Interviewer: The binder covers a stretch of loops, mostly near the start of the target's chain, where hydrophobic side chains sit beside arginines. The target is a pentapeptide repeat-containing protein from Alphaproteobacteria, and the binder is an antibody Fv.

Target sequence: MRQLVRERPKPRVNISGAFIRRSGLEGADLSHADLSEADAANSSFRGADFENTNLRGTKLQGADLRDARNLTEEQIRSAVIDERTRLPDHLAHLSPGNS

Starting design: VH: QVQLVQSGAEVKKPGSSVKVSCKASGGSIRGIELSWVRQAPGQGLEWMGWILPILGVANYAQKFQGRVIITADESSNTAYMELNSLKSEDTAVYYCAKTDGFSLSPEEKEDRYGFNIWGQGTMVTVSS VL: DIVLTQTPLSLPVSLGDQASISCRSSQSLLDDDGETFFHWYLQKPGQSPKLLIYKVSNRASGVPDRFSGSGSGTDFTLKISRVEAEDLGVYFCSQFQEDHSATFGAGTKLELK

A model of the two together, with the target as the first chain:
């Protein structure tokens, strides 16, 4: 069965530098999106897909990333987090204060 | 200065569906976040859901989950709210409103988190 | 769920009167960043709501300085120092949640005696 055949593939989403704090983005498909330098503090990304997402310099202070899919250690190390940022279990060692 | 213009009044039978449009002008729908709010005659305001068109993300109030579909069409610069399985209690004026919580530019913060631009409203009457 | 309770529901006035409208929240609206996303809207007959006061005390563009908002936590007040005919209508308080949803008070109708 063909899915998406009647729609052209969407262009990669570019929200680099955007202001998007306190947003409910649960389950969002962020694969291949550019969120570099975006201000996403206090947003919920529970269950969102981060496959190949650019998180360089992304502000994620207070963000909820639990159950995020395809999120990598390299992506989190390139972003800005704080002690309020909630990470998936396999990345919990990256939380500030676990050094 | 984004302006929001909605489709005209509709009269519907119970069990049918309605799809209300909200056309943006003076700016791209990709650069804004929209909510839908309704007001039954003589009553207060009720938030129904919102959409962030650039990410294709929509969320709905629990009361409307499963009956409402909020979408956006970038080519026509128009958002839509579809409400299914209409009942007489769904008789109301339906508004789209821009939410101040998203900006594509870091210089133009949209941090009020309220509704500062409203469509003119669309009356939907559900009668047998 | 956050419930906003407005009092009074109807406020008859004469032009030139002072007017005061209260809104009480079932929970504190002070968030972890010290912000309070509590707003007032005015809906004139036959019109859409219009933002009047945002974030407790900030007047929206074009709103006269006879309107003032105050409060914190759970208790908020809108005051009009001298009511004019264009101020008549229904006033709604509202709060905005982190998921970008909103709830509204039931409204206060400001009307002539």
């Amino acid at each position: 069965m063909r899915q998406l055949v009647r729609e052209r593939p969407k262009p990669r989403v570019n929200i680099s530098g955007a202001f998007i704090r306190r947003s409910g983005l649960e389950g969002a498909d962020l694969s291949h999106a550019d969120l570099s330098e975006a201000d996403a503090a206090n947003s919920s990304f529970r269950g969102a897909d981060f496959e190949n997402t650019n998180l360089r310099g992304t502000k994620l202070q207070g963000a909820d990333l639990r159950d995020a899919r395809n999120l990598t250690e390299e992506q989190i190390r390139s972003a800005v987090i704080d002690e309020r940022t909630r990470l998936p279990d396999h990345l919990a060692h990256l939380s500030p204060g676990n050094s | 200065q984004v302006q929001l213009v909605q489709s005209g009044a509709e009269v519907k039978k119970p069990g049918s569906s309605v799809k209300v449009s909200c056309k943006a002008s003076g700016g791209s729908i990709r650069g804004i976040e929209l909510s839908w709010v309704r007001q039954a005659p003589g009553q207060g305001l009720e938030w129904m859901g919102w959409i962030l068109p650039i990410l294709g993300v929509a969320n709905y109030a629990q009361k409307f989950q499963g009956r409402v579909i909020i979408t956006a069409d970038e080519s026509s610069n128009t958002a839509y709210m579809e409400l299914n399985s209409l009942k007489s209690e769904d008789t109301a004026v339906y508004y789209c409103a821009k939410t101040d919580g998203f900006s594509l530019s870091p210089e133009e913060k949209e941090d009020r988190y309220g509704f500062n631009i409203w469509g003119q409203g669309t009356m939907v009457t559900v009668s047998s | 769920d956050i419930v906003l309770t407005q009092t009074p529901l109807s406020l008859p006035v004469s032009l030139g009167d002072q007017a005061s409208i209260s809104c009480r929240s079932s929970q504190s609206l002070l968030d972890d960043d010290g912000e309070t996303f509590f707003h007032w809207y005015l809906q004139k007959p036959g019109q859409s709501p219009k933002l009047l006061i945002y974030k407790v005390s900030n007047r929206a563009s074009g709103v006269p300085d006879r309107f003032s908002g105050s409060g914190s936590g759970t208790d908020f007040t809108l005051k009009i120092s001298r009511v004019e005919a264009e101020d008549l209508g229904v006033y709604f308080c509202s709060q905005f949640q982190e998921d970008h949803s909103a709830t509204f008070g039931a409204g206060t109708k400001l009307e002539l005696k």

How do they meet?

Designer: Every structure and binding effect here is computed, and none is a laboratory measurement. H: and L: mark the binder's heavy and light chains, while target residues have no prefix. Numbering runs sequentially along each chain and follows no antibody scheme.

In CDR-H2, H:Leu52, H:Ile54, H:Leu55 and H:Val57 cover a hydrophobic patch of Val13, Ile15, Ile20, Leu25, Ala28 and Leu30. CDR-H3 gathers around Phe19 and Ile20, and the light chain meets Arg22, Ser23, Asn42 and Arg84.

Interviewer: What happens with H:L52Y, H:S103L and L:H100Y?

Designer: A large predicted loss. Originally, H:Leu52 rests on Ile20, H:Ser103 makes a backbone hydrogen bond with Phe19, and L:His100 hydrogen-bonds to Ser23 and the Arg22 backbone. Larger side chains may crowd these sites, but the variant cannot be placed reliably. The starting design remains the incumbent, meaning the best so far, on which each trial builds.

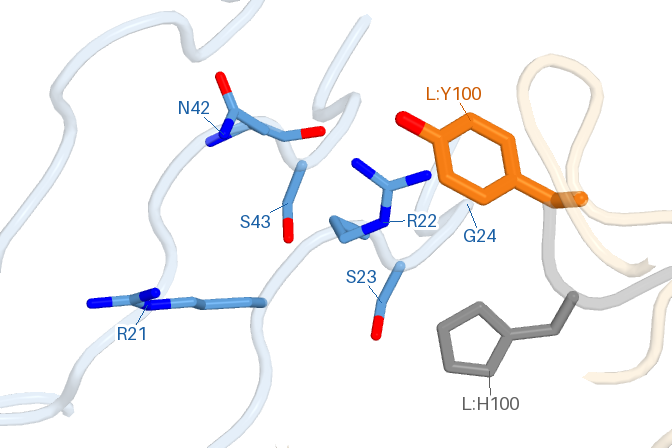
L:H100Y is overlaid on the earlier pose near Arg22, Ser23 and Gly24, with the old side chain gray, the new one orange and target residues blue. The close-ups each come from a single predicted structure, whose polar contacts are dashed; a bond that most other predictions lack is treated as absent in the text.

Interviewer: And H:S103Q with H:E110S?

Designer: Predicted affinity decreases. H:Gln103 keeps the backbone bond to Phe19, which H:Ser110 only grazes, as the glutamate does. Elsewhere, H:Leu52 loses its contact with Ile20. That may contribute, but the edited residues' own contacts don't explain the loss.

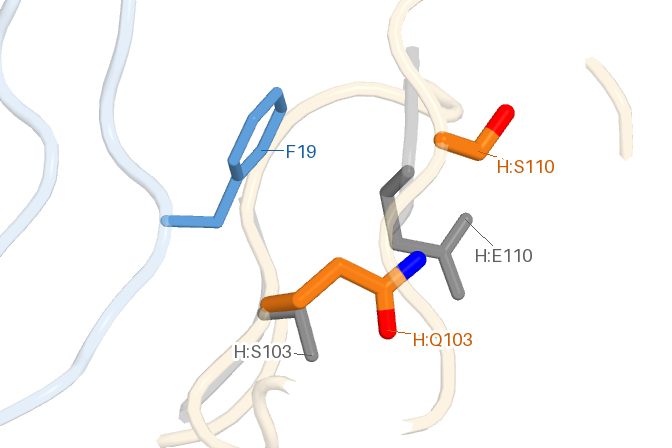
H:S103Q and H:E110S are shown beside Phe19.

Interviewer: What about H:S103A, H:K109A and H:Y113F?

Designer: A predicted gain, and all three CDR-H3 edits enter the incumbent. H:Ala103 keeps the backbone bond, and H:Ala109 still touches Phe19. H:Phe113 adds Arg21 to the tyrosine's contacts with Phe19 and Arg22, while H:Asp111 gains a salt bridge to Arg21. Removing a lysine's positive charge and a ring hydroxyl may suit this aromatic, arginine-rich surface, though no edit can be credited alone.

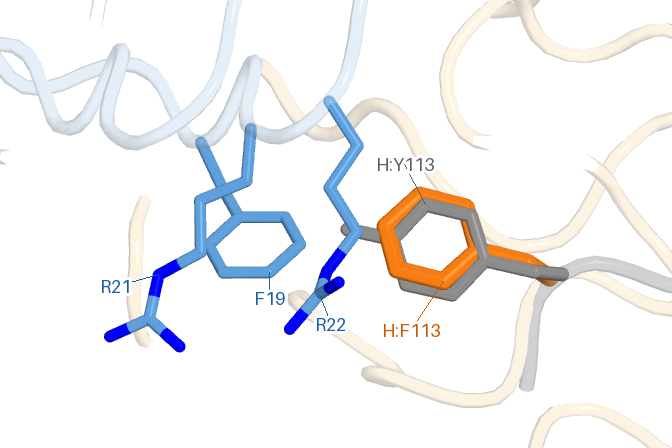
H:Y113F is shown with Phe19, Arg21 and Arg22.

Interviewer: How do H:I54V and H:D111S fare?

Designer: They bring a predicted loss. The shorter H:Val54 still reaches Ile15. H:Ser111 stays against Phe19 but has no charge to pair with Arg21, and the incumbent's salt bridge from L:Asp33 to Arg22 also goes. Weaker charge pairing or thinner hydrophobic cover could be responsible.

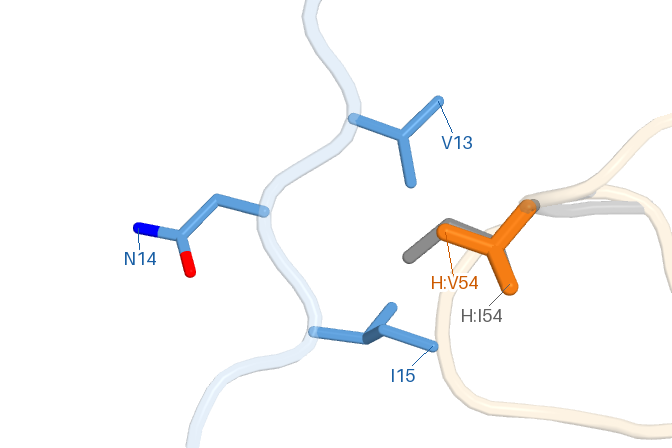
H:I54V is shown near Val13, Asn14 and Ile15.

Interviewer: Where do H:L55Y and H:P106Y lead?

Designer: To a large predicted loss. H:Leu55 nestles among Val13, Ile15, Leu25 and Leu30, whereas H:Pro106 only brushes Gly17. A bulky, polar-tipped tyrosine may fit that aliphatic cluster poorly, but with no dependable pose, the two edits cannot be disentangled.

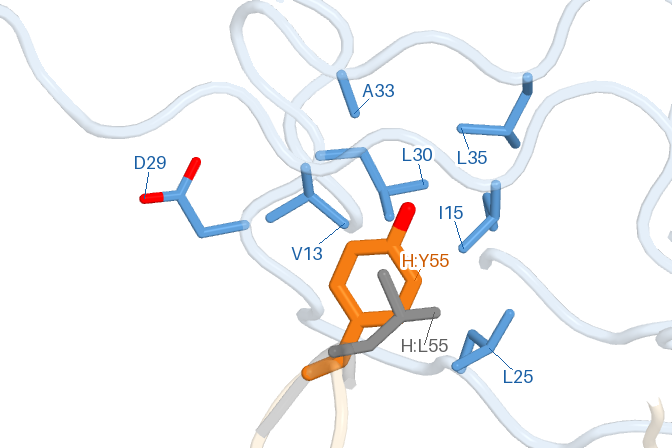
H:L55Y is shown among Val13, Ile15, Leu25 and Leu30.

Interviewer: What comes of H:A103Y, H:F113D and L:D32Y?

Designer: Predicted affinity decreases. H:Tyr103 adds packing on Phe19 to its backbone bond, and L:Tyr32 reaches Arg84 from a previously idle position. But H:Asp113 gives up the ring's contacts with Phe19, Arg21 and Arg22. H:Ala109 and H:Asp111 also leave Phe19, and the Arg21 salt bridge breaks. The ring at H:Phe113 may help organize this part of the loop.

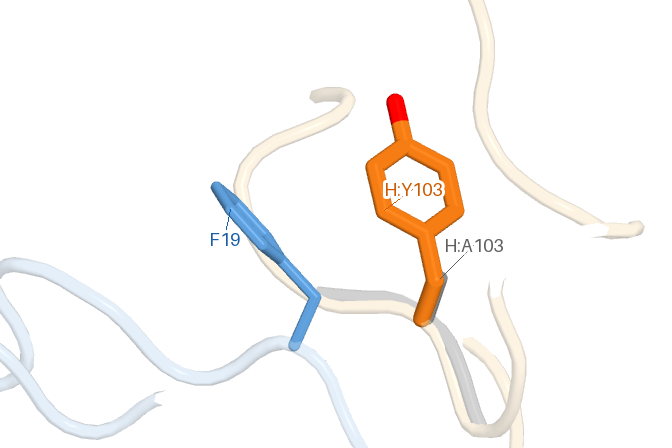
H:A103Y is shown next to Phe19.

Interviewer: And the trial with H:N59V, H:G101F and H:P106L?

Designer: The predicted loss is large. Valine cannot make the side-chain hydrogen bond from H:Asn59 to the Gly24 backbone, and H:Phe101, like the glycine, only skims the target. H:Leu106 has the backbone NH that proline lacks, and it gains a backbone bond with Gly17 and packing on Phe19. Yet H:Leu52 leaves Ile20, and H:Asp111 loses Phe19 and Arg21. New contacts apparently fail to repay the disruption.

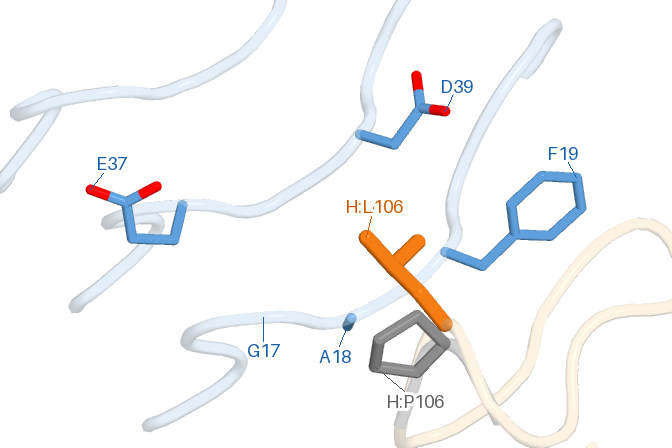
H:P106L is shown near Gly17, Ala18 and Phe19.

Interviewer: What do H:A103H, H:L104V and H:F113W do?

Designer: Predicted affinity decreases sharply. In the incumbent, H:Ala103 bonds to the Phe19 backbone, H:Leu104 lightly borders Ile15 through Ala18, and H:Phe113 lies against Phe19, Arg21 and Arg22. Histidine and tryptophan might overfill the space around Phe19, but the variant's placement is too uncertain to tell.

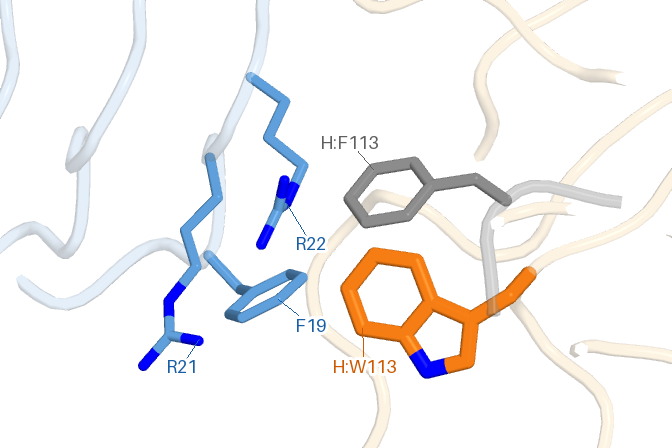
H:F113W is overlaid on the earlier pose beside Phe19, Arg21 and Arg22.

Interviewer: How about H:I54Q, H:G101E and L:D33S?

Designer: Another large predicted loss, with no trustworthy pose. Glutamine makes a hydrophobic contact with Ile15 polar, and glutamate adds bulk and charge where glycine skirts Phe19 through Arg21. Serine removes the charge of L:Asp33, which pairs with Arg22 and Arg84 and hydrogen-bonds to Asn42. Any of these could matter.

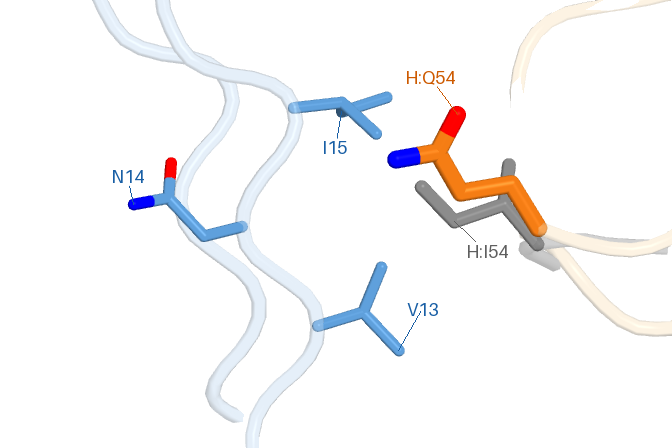
H:I54Q is overlaid on the earlier pose near Val13, Asn14 and Ile15.

Interviewer: What follows from H:F102T and L:E35I?

Designer: Predicted affinity decreases greatly. H:Phe102 covers Ile20, and L:Glu35 sits at the fringe of Arg22. Losing a broad hydrophobic face or a nearby negative charge could hurt, though the new contacts cannot be assigned with confidence.

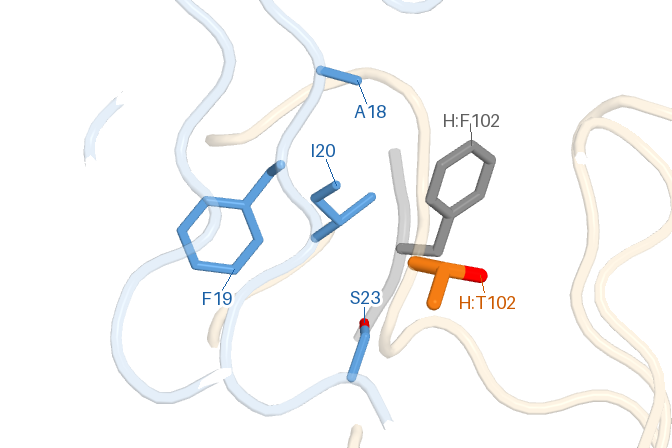
H:F102T is shown with Ala18, Phe19, Ile20 and Ser23.

Interviewer: And L:F37Y with L:D99I?

Designer: Predicted affinity increases, so both join the incumbent. L:Tyr37 keeps a ring against Arg22. Where L:Asp99 hardly reaches Arg22, L:Ile99 presses against both it and Ser23. The backbones of L:Phe96 and L:Gln97 gain hydrogen bonds to Arg22, and H:Asn59 gains one to Glu26.

Meanwhile, H:Asp111 loses its Arg21 salt bridge, and L:Asp33 loses its bonds to Arg22 and Asn42. A closer fit of CDR-L3 around Arg22 seems to outweigh those losses, though neither edit is tested alone.

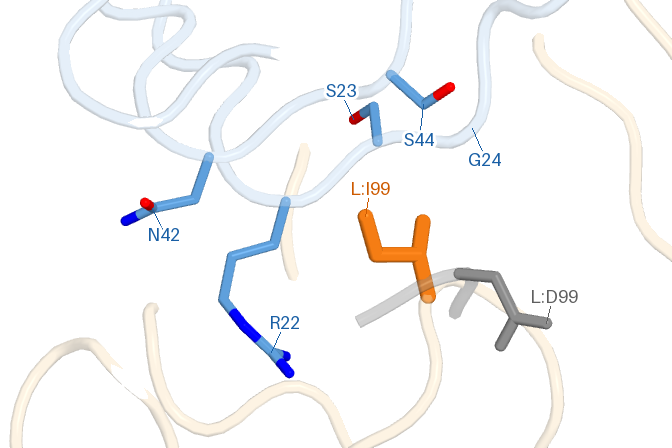
L:D99I is shown near Arg22, Ser23 and Gly24.

Interviewer: What happens with H:L52D and L:Y37M?

Designer: They cause a large predicted loss. Aspartate puts a charge where leucine meets hydrophobic Ile20, and methionine removes the flat ring beside Arg22. Both are plausible costs, but no reliable pose emerges to confirm either.

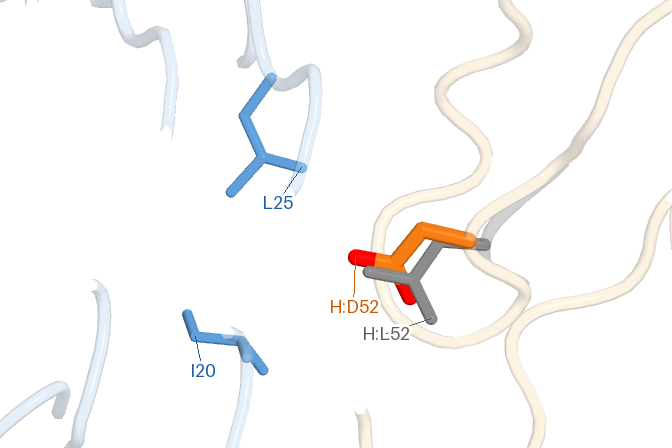
H:L52D is shown with Ile20 and Leu25.

Interviewer: How do L:F96H and L:E98D compare?

Designer: Predicted affinity is essentially unchanged, and the incumbent stays. L:His96 keeps the bond to Arg22, which uses the binder's backbone, and neither L:Glu98 nor L:Asp98 holds a lasting contact. L:Ile99 and L:His100 lose packing on Ser23, but H:Trp50 picks it up, and L:His100 trades its Gly24 hydrogen bond for one to Glu26. These shifts may cancel.

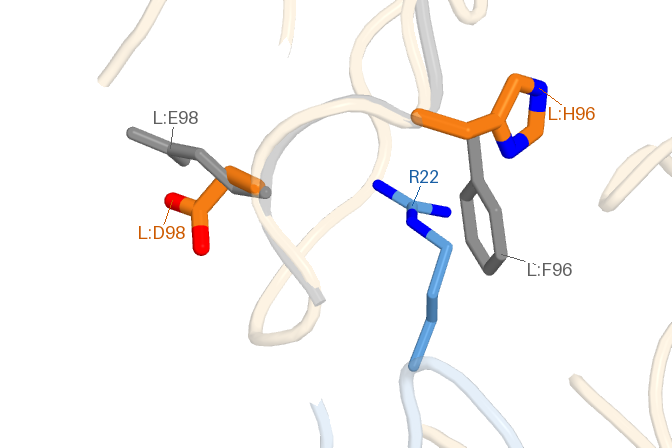
L:F96H and L:E98D are shown with Arg22.

Interviewer: What about H:A109L, H:D111I and L:F96D?

Designer: The result is a predicted loss. H:Leu109 retains the Phe19 contact, but H:Ile111 loses it. L:Asp96 adds a salt bridge to its backbone bond with Arg22, while H:Phe113 slips off Arg21 and L:His100 off Ser23. The extra charge pair seems insufficient to offset the lost packing.

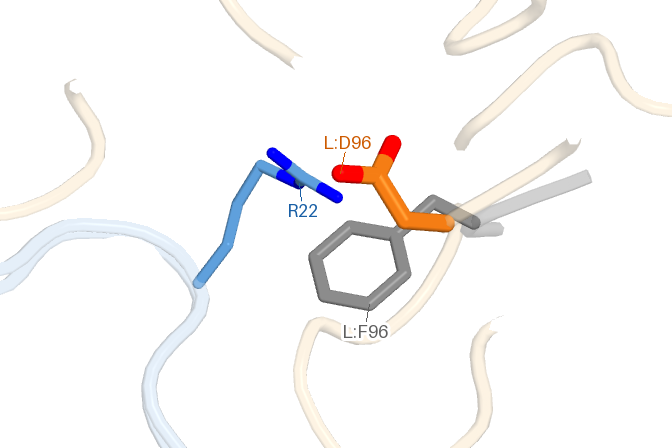
L:F96D is shown beside Arg22.

Interviewer: And H:N59V, H:F102Y and H:L104F?

Designer: Predicted affinity decreases steeply. Valine removes the H:Asn59 amide that bonds to Gly24 and Glu26, tyrosine adds a hydroxyl to the ring on Ile20, and phenylalanine enlarges a marginal contact. The resulting pose is uncertain. Both trials containing H:N59V show large predicted losses, which suggests the amide matters without isolating it.

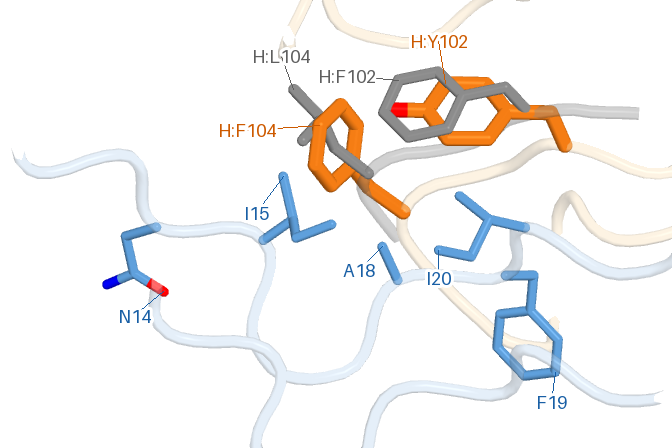
H:F102Y and H:L104F are shown near Ile15, Ala18, Phe19 and Ile20.

Interviewer: What do H:E33H, H:D111E and L:D31N give?

Designer: A predicted loss. In CDR-H1, H:His33 drops a faint contact with Ser23. H:Glu111 keeps Phe19 and restores the Arg21 salt bridge, but neutral L:Asn31 forfeits the one to Arg22. L:His100 also loses its Ser23 packing and Gly24 bond. Contacts around Arg22 may be worth more than charge pairing with Arg21.

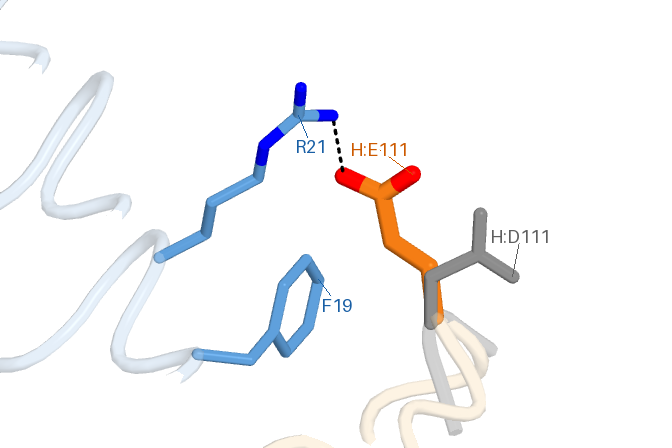
H:D111E is shown with Phe19 and Arg21.

Interviewer: Which design is best overall?

Designer: The incumbent carrying H:S103A, H:K109A, H:Y113F, L:F37Y and L:D99I. It shows a predicted gain over the start, with a confidently modelled interface.

Final design: VH: QVQLVQSGAEVKKPGSSVKVSCKASGGSIRGIELSWVRQAPGQGLEWMGWILPILGVANYAQKFQGRVIITADESSNTAYMELNSLKSEDTAVYYCAKTDGFALSPEEAEDRFGFNIWGQGTMVTVSS VL: DIVLTQTPLSLPVSLGDQASISCRSSQSLLDDDGETYFHWYLQKPGQSPKLLIYKVSNRASGVPDRFSGSGSGTDFTLKISRVEAEDLGVYFCSQFQEIHSATFGAGTKLELK

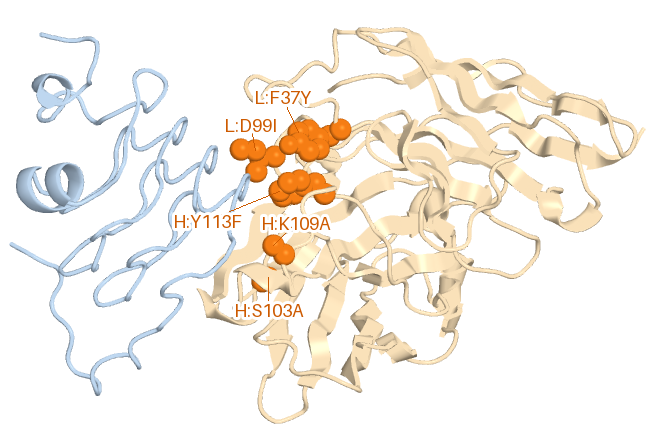
The whole final complex is shown with the target pale blue, the binder pale orange and side chains that differ from the start as orange spheres.

Interviewer: So what does this target want from a binder?

Designer: Since the edits come in groups, preferences at single positions are inferences. The predictions favor aliphatic side chains at H:Leu52, H:Ile54, H:Leu55 and H:Val57 over the hydrophobic patch, with the H:Asn59 amide bonding at its edge. Around Phe19 and Ile20, they favor plain rings at H:Phe102 and H:Phe113, small residues at H:Ala103 and H:Ala109, and retaining H:Asp111. Arg22 is best surrounded by a negative charge from L:Asp31, a ring from L:Tyr37, hydrophobic packing from L:Ile99 and backbone bonds from CDR-L3.

The predictions argue against polar or charged replacements on the hydrophobic patch, extra bulk around Phe19, and new salt bridges that come at the expense of existing packing.